The starting design is an 87-residue helical minibinder modelled against bacterial 4-oxalocrotonate tautomerase.

Target sequence: MPLTLTLTEGVLPAGQEQLAFTRLSDAMIKWHGWTGNAAITANIVGSIHILPVSQTFSGSQPASVAFVEWKVPAFAFSSREIQSGYIEEATSIIHAMSGGRQPRERIWVNVVHAVDGAWGIGGMALTNAQLAG

Starting binder sequence: GASSLDLSKLTPQQATFPLMARYPPLLPLFLQARTEEEFERFIDEFRREVRRVARRFRGNPAGLEVVEESGRELERSFREEFRERNQ

Folding the sequences together gives this model.
């Protein structure tokens, strides 16, 4: 279940991007109750993308941003409690780690659910029924 | 009819997905448990879900092993967390 963390250069202190990724991942694992098993947590993957300020935008103008994006099957982020709790915690993690300088309105936390039958791993295209049933 | 889907082709890592899907709805029982009796009721429900998932892997011995081992590891983690909560 990939996390993509996109940051404008300088939003976080230099060398803190990996720690931010770890905290965002650990919070997602915690909210789903998936702690305590390495085989389960090996499915929590992702990448960090650092961009110059000339390549990040708000309102068609250069601006500092943070994008936290999860791609997940339908069973992940499936309750309002998990959605609301994680999105608030993830926003707070980035905001605090930026020293409060990254505006919360430019911290985006979004969940993208794969359509039924399009969860792909290891060359298998998995359905919601195969994953959850 | 409403037969179980064939999971014979799932890899060990893919075999954890049904488990990841099924047990988290039980977590309110775990978080609200105050007594050993309430905690053991959660564990009984959790074990039932693990067995339900495991039955889907009868044709996939490697996947079955992962599901059962993961179930045991998760149960140990829940017991440790409950014990620490009472310290």
């Amino acid at each position: 279940m990939p996390l993509t963390l996109t940051l404008t250069e300088g939003v976080l202190p230099a060398g803190q991007e990996q720690l931010a990724f770890t905290r965002l991942s650990d919070a997602m694992i915690k909210w789903h109750g998936w702690t305590g098993n390495a085989a389960i947590t090996a499915n929590i993957v992702g990448s960090i993308h650092i961009l110059p300020v000339s390549q990040t935008f708000s309102g068609s103008q250069p601006a500092s941003v943070a994008f936290v994006e999860w791609k997940v099957p339908a069973f992940a982020f499936s309750s309002r409690e998990i959605q609301s709790g994680y999105i608030e915690e993830a926003t707070s993690i980035i905001h605090a780690m930026s020293g409060g300088r990254q505006p919360r309105e430019r911290i985006w936390v979004n969940v993208v659910h794969a359509v039924d039958g399009a969860w792909g791993i290891g060359g298998m295209a998995l359905t919601n029924a195969q994953l959850a049933g | 009819g409403a037969s179980s889907l064939d999971l014979s082709k799932l890899t060990p890592q893919q075999a954890t997905f049904p488990l990841m899907a099924r047990y988290p709805p039980l977590l309110p029982l775990f978080l609200q448990a105050r007594t050993e009796e309430e905690f053991e009721r959660f564990i009984d429900e959790f074990r039932r879900e693990v067995r339900r998932v495991a039955r889907r892997f009868r044709g996939n011995p490697a996947g079955l092993e992962v599901v059962e081992e993961s179930g045991r590891e998760l149960e140990r983690s829940f017991r440790e967390e409950f014990r620490e909560r009472n310290q």

Binder helix 1 supplies most of the interface. Its Phe17 and Met20 lie on a largely nonpolar target surface around Met1 and Phe75, while its Gln13 and Thr16 hydrogen-bond to target Asn43. Helix 2 reaches the target's C-terminal end, and helix 3 lies against target Asn37 and Ile40.

Every structure and every verdict on binding here comes from computation, not measurement. Each trial edits the template, meaning the best binder so far, and only an improvement replaces it.

## Trial 1: Pro18

Pro18→Val replaces a helix 1 proline that only grazes target Gln130 and Leu131. The edit is predicted to be strongly deleterious, and the binder can no longer be placed reliably. Such light contacts do not explain the loss; proline's constrained backbone may set the local shape of the helix.

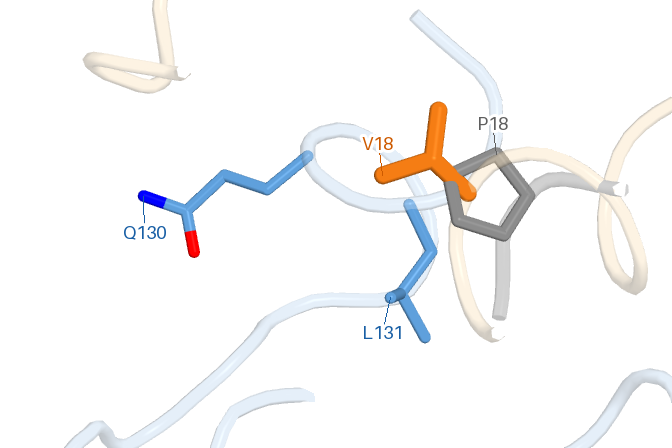
Pro18→Val near target Gln130 and Leu131, with the old side chain in gray, the new one in orange and target residues in blue. Throughout, dashed lines are the polar contacts of just the one model drawn; only those that persist from model to model count as bonds in the text.

## Trial 2: Pro24 and Glu81

In Pro24→Glu/Glu81→Gln, the helix 1 proline brushes target His32 and Trp34, and the helix 3 glutamate has no stable partner. The pair is expected to enhance affinity and enters the template. Glu24 rests on target Phe75 and Ala76 and hydrogen-bonds to Ser78 and the backbone of Phe77 and Ser78. Gln81 bonds to the backbone of target Lys30. A carboxylate suits a loop's exposed backbone amides, but either edit could account for the gain.

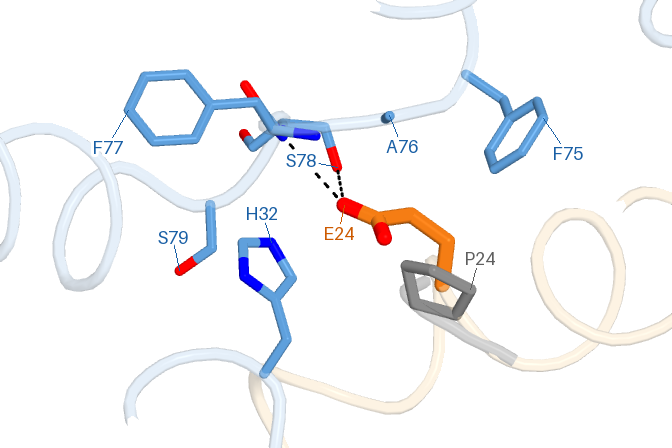
Pro24→Glu, with the old binder overlaid on the new pose, beside target His32 and Phe75 through Ser79.

## Trial 3: Leu74

Leu74→Gly removes a helix 3 side chain that lies against target Trp34 and Ile40. This is predicted to be deleterious. Glycine only skims target Gly33 and Asn37, and new contacts farther away apparently cannot make up for the lost nonpolar packing. Glycine may also loosen the helix.

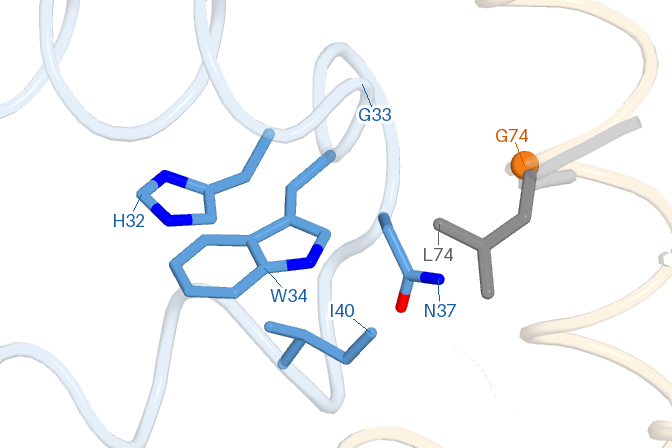
Leu74→Gly with target Gly33, Trp34, Asn37 and Ile40.

## Trial 4: Leu5

Leu5→Trp enlarges a residue in the binder's N-terminal loop that touches target Leu126 and Gln130. The predicted effect is neutral, so leucine stays. Tryptophan meets the same two residues, suggesting that its extra surface finds little to bury.

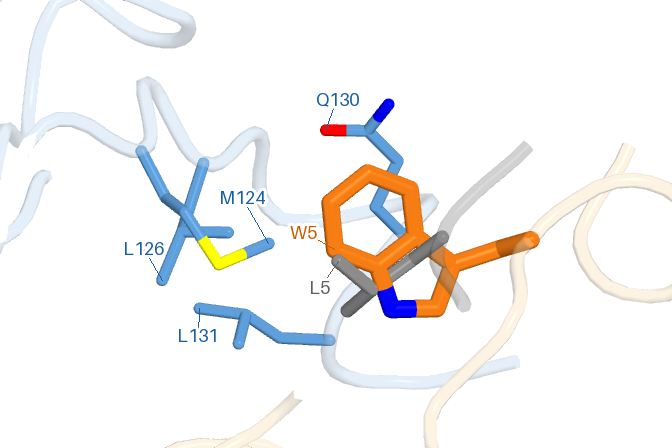
Leu5→Trp beside target Met124, Leu126, Gln130 and Leu131.

## Trial 5: Ser3

Ser3→Ala alters the same loop, at a residue in faint contact with target Gln130. Affinity is expected to stay about the same, and the edit is not kept. Alanine makes no lasting contact, so the position is probably peripheral.

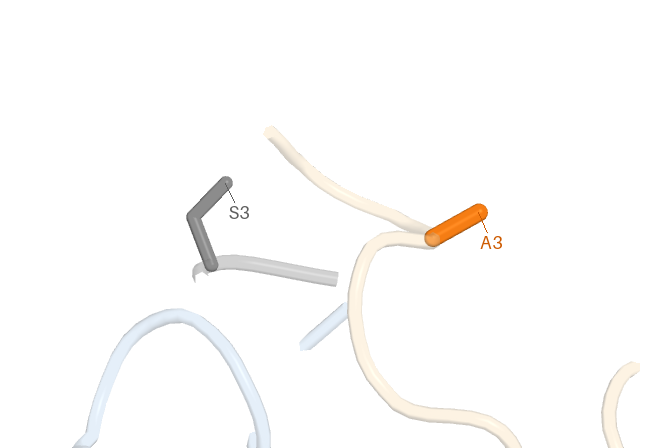
Ser3→Ala, with the old binder overlaid on the new pose and no target residue near enough to draw.

## Trial 6: Thr16 and Leu31

Thr16→Ser/Leu31→Arg changes two helix 1 residues. Threonine touches target Ala39 and Ile40 and hydrogen-bonds to Asn43, while leucine meets target Glu81 and Ile82. Together the edits are expected to reduce affinity. Serine keeps the bond but loses target Ala39, and arginine trades target Ile82 for Trp31. Both give up a nonpolar contact, a plausible cost that cannot be assigned to either alone.

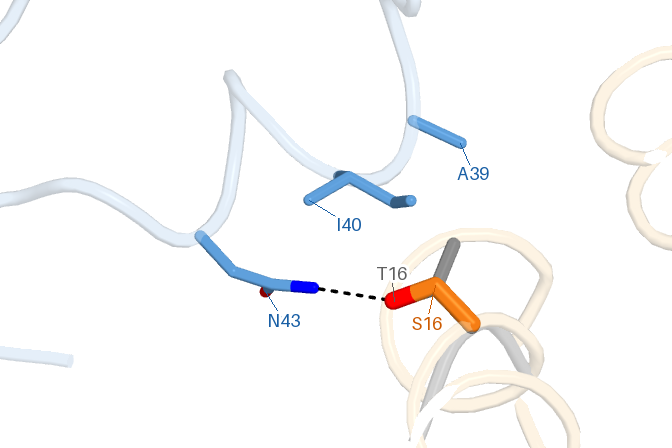
Thr16→Ser with target Ala39, Ile40 and Asn43.

## Trial 7: Arg56 and Phe78

Arg56→Ile/Phe78→Tyr replaces a helix 2 arginine that hydrogen-bonds to the backbone of target Gln130 and Leu131, and a helix 3 ring that grazes target His32 and Gly33. The combination is predicted to be deleterious. Tyrosine settles against target Gly33, but isoleucine has no consistent contact. The missing backbone bonds are a likely cause, though this trial does not separate the edits.

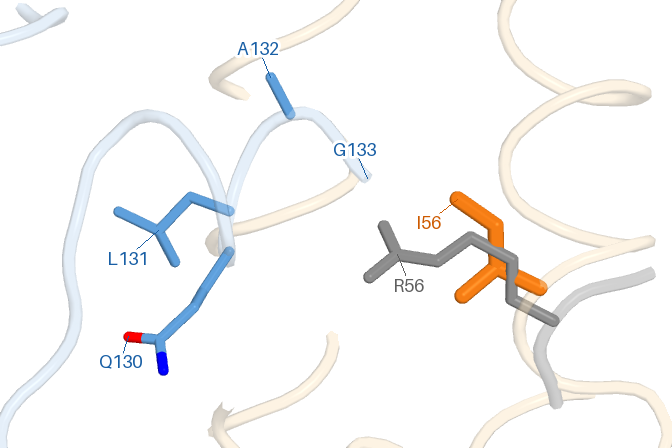
Arg56→Ile beside target Gln130 through Gly133.

## Trial 8: Arg56

Arg56→Lys keeps the positive charge of the residue bonded to target Gln130 and Leu131. It is expected to reduce affinity. Lysine instead touches target Gly133 and bonds to its backbone. Charge alone seems insufficient: arginine's broad guanidinium group can span neighbouring carbonyls more readily than a single amine.

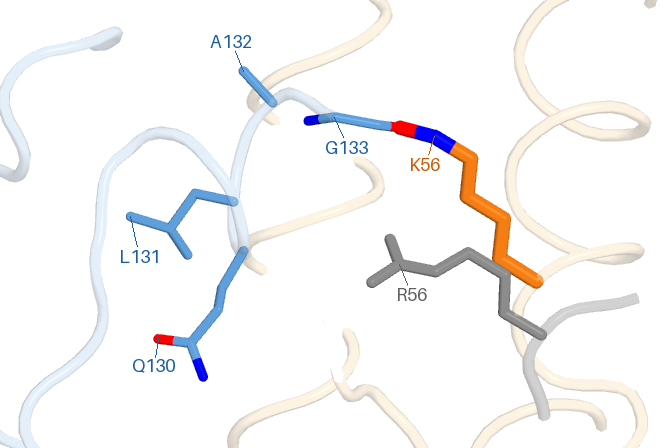
Arg56→Lys beside target Gln130 through Gly133.

## Trial 9: Ala21 and Glu73

Ala21→Phe/Glu73→Ser edits a helix 1 alanine touching target Phe75 and Leu131, and a helix 3 glutamate against target Asn37. The pair is predicted to be neutral and is not retained. Phenylalanine reaches target Met1, Trp34, Pro73, Phe75, Ala76 and Trp119, and serine hydrogen-bonds to Asn37. Meanwhile, binder Gln13 loses its hold on target Ala42, so gains and losses may cancel.

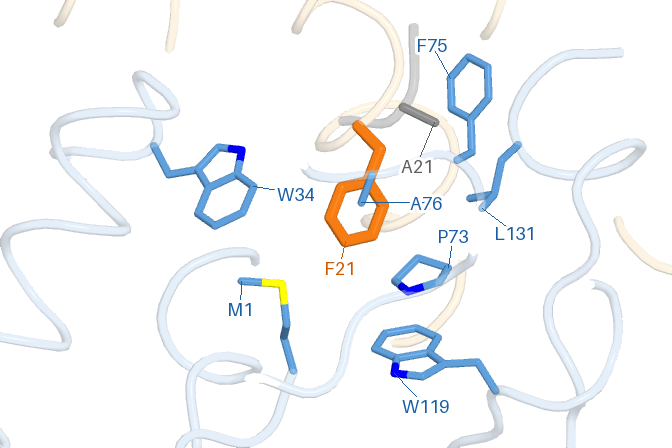
Ala21→Phe, with the old binder overlaid on the new pose, among target Met1, Trp34, Pro73, Phe75 and Trp119.

## Trial 10: Arg22

Arg22→Glu reverses the charge of a helix 1 residue resting on target Ala132. A reduction in affinity is expected. Glutamate makes only glancing contact with target Gly133. It may be too short, and its negative charge probably suits the carbonyl-rich end of the target chain poorly.

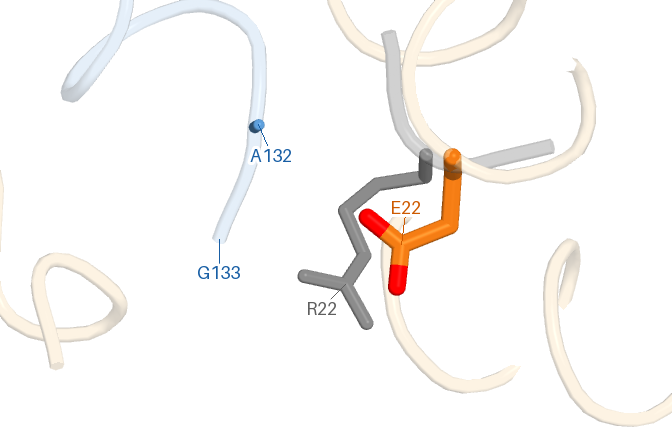
Arg22→Glu near target Ala132 and Gly133.

## Trial 11: Phe17

Phe17→Asn replaces a helix 1 ring surrounded by target Met1, Asn43, Pro73, Trp119, Ile121 and Leu131. The edit is expected to reduce affinity sharply. Asparagine hydrogen-bonds to target Asn43 and Trp119, while binder Gln13 loses its own bonds to Asn43. A small amide probably cannot replace aromatic bulk in this mostly hydrophobic pocket.

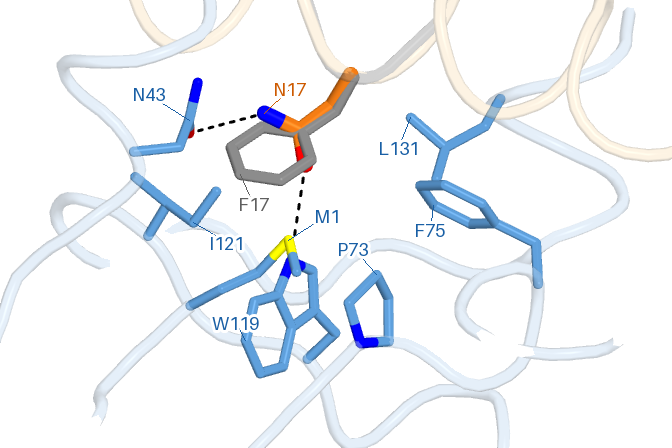
Phe17→Asn among target Met1, Asn43, Pro73, Trp119, Ile121 and Leu131.

## Trial 12: Leu74

Leu74→Gln puts a polar side chain of similar size where leucine meets target Trp34 and Ile40. The change is predicted to be deleterious. Glutamine retains target Trp34 and hydrogen-bonds to Asn37 and the Gly33 backbone, but loses Ile40. That nonpolar contact appears to be worth more than the added bonds.

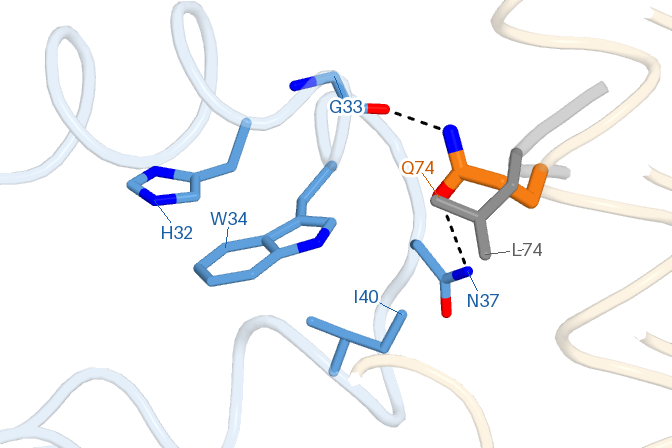
Leu74→Gln with target Gly33, Trp34, Asn37 and Ile40.

## Trial 13: Leu74

Leu74→Ile moves the branch point of the side chain lying on target Trp34 and Ile40. This is predicted to be beneficial, and the template now carries Ile74. Isoleucine keeps the contact with target Ile40; elsewhere, binder Tyr23 bonds to the target His32 backbone and binder Leu31 meets target Trp31. The new shape may seat the binder better while preserving nonpolar packing.

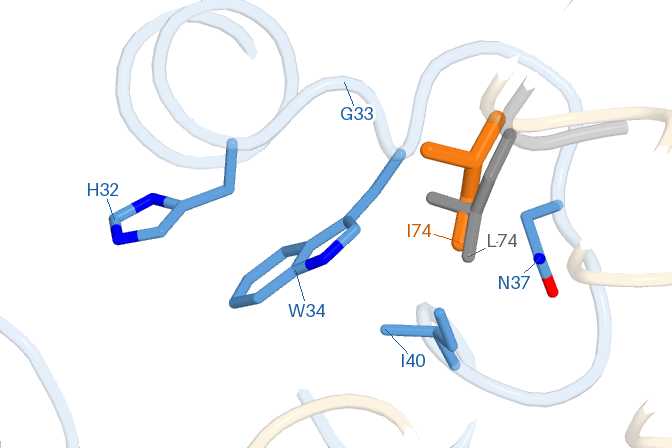
Leu74→Ile with target His32, Trp34, Asn37 and Ile40.

## Trial 14: Ile74

Ile74→Ser makes the residue facing target Ile40 small and polar. It is expected to reduce affinity. Serine hydrogen-bonds to target Asn37 but, like glycine and glutamine, loses Ile40, which again points to a need for hydrophobic contact here.

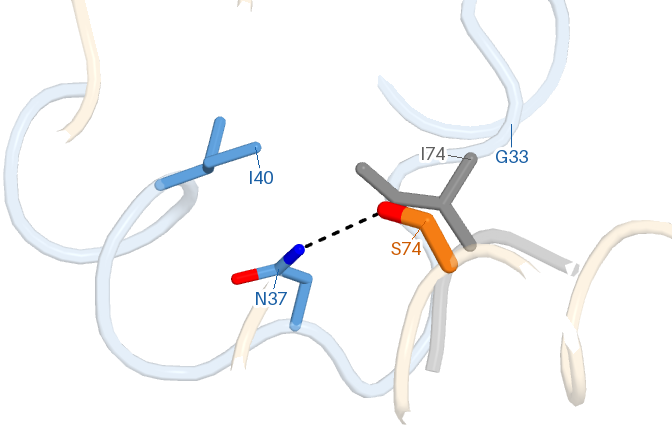
Ile74→Ser with target Gly33, Asn37 and Ile40.

## Trial 15: Ala21

Ala21→Tyr adds a ring where alanine touches target Phe75 and Leu131. The prediction is neutral, so alanine remains. Tyrosine adds target Asn128 and Ala132 to those contacts, but binder Phe17 loses target Met1 and Leu131. The two rings may compete for space.

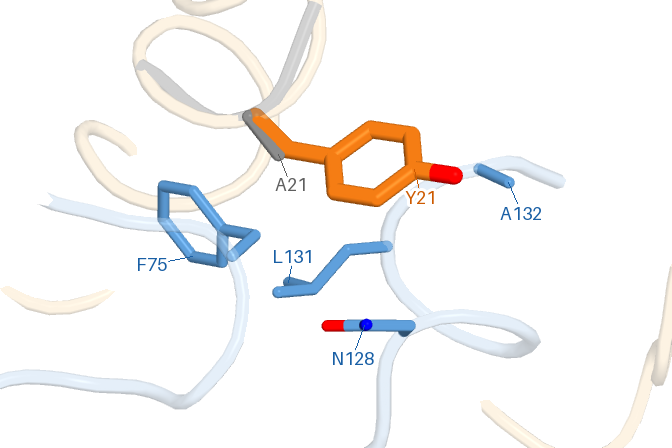
Ala21→Tyr beside target Phe75, Asn128, Leu131 and Ala132.

## Trial 16: Tyr23

Tyr23→Gln replaces a helix 1 residue that hydrogen-bonds to target Trp34 and the His32 backbone. The edit is expected to enhance affinity and is carried forward. Glutamine keeps both bonds, and binder Ser77 regains one to the target Gly33 backbone. The contacts at position 23 do not explain the gain, though a slimmer side chain may let the surfaces fit more closely.

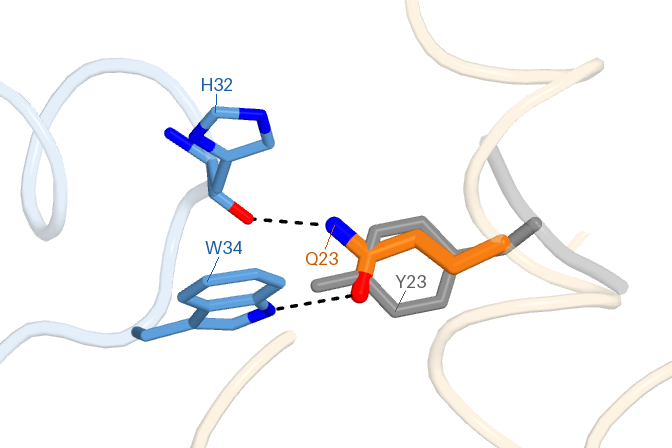
Tyr23→Gln with target His32 and Trp34.

## Trial 17: Gln23

Gln23→Met swaps the amide bonded to target His32 and Trp34 for a thioether of similar reach. It is predicted to be deleterious. Methionine only brushes those residues, suggesting that the hydrogen bonding shared by tyrosine and glutamine matters here.

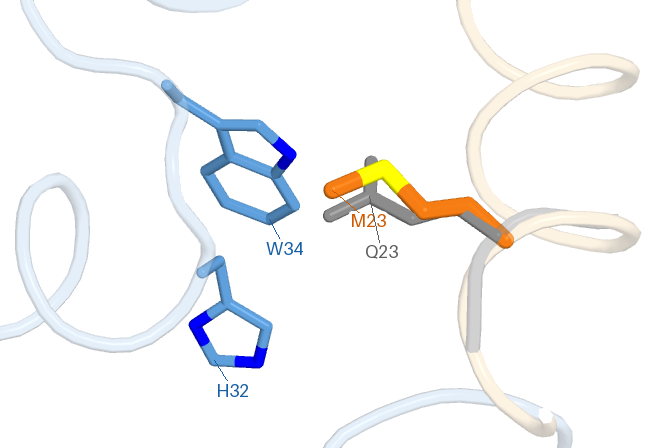
Gln23→Met with target His32 and Trp34.

## The resulting design

The best design is the template from trial 16, carrying Tyr23→Gln/Pro24→Glu/Leu74→Ile/Glu81→Gln. It is predicted to bind far better than the starting design, and its interface is modelled with confidence.

Final binder sequence: GASSLDLSKLTPQQATFPLMARQEPLLPLFLQARTEEEFERFIDEFRREVRRVARRFRGNPAGLEVVEESGREIERSFREQFRERNQ

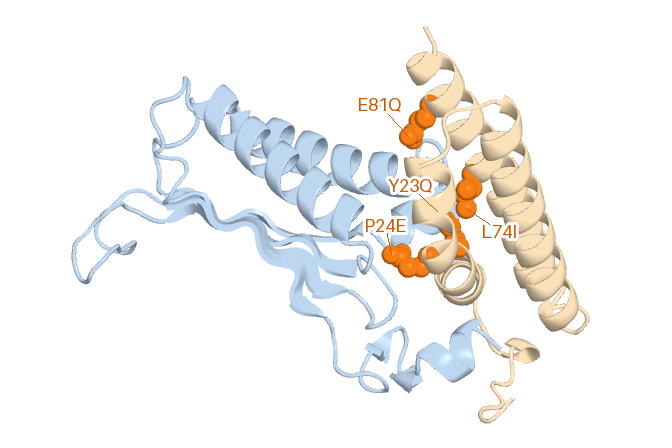
The final complex, with the target in pale blue, the binder in pale orange and side chains that differ from the start as orange spheres.

## What this target wants

The predictions favor hydrophobic anchors: an aromatic ring at binder position 17, in the pocket lined by target Pro73, Trp119 and Ile121, and a branched aliphatic residue at 74 against target Ile40, with isoleucine preferred to leucine. They also strongly favor binder Pro18 over valine, perhaps for backbone shape.

Around these anchors, they favor side chains that hydrogen-bond to exposed target backbone. Binder Gln23 does so at target His32 and binder Arg56 at target Gln130 and Leu131. Binder Glu24 and Gln81, tested only together, reach the target's Phe77–Ser78 loop and Lys30, respectively.

Extra bulk at binder positions 5 and 21 brings no predicted gain. The edits to avoid are polar replacements at 17 or 74, even when they add hydrogen bonds, along with glycine at 74, methionine at 23, glutamate at 22, loss of arginine at 56, and the Thr16→Ser/Leu31→Arg pair.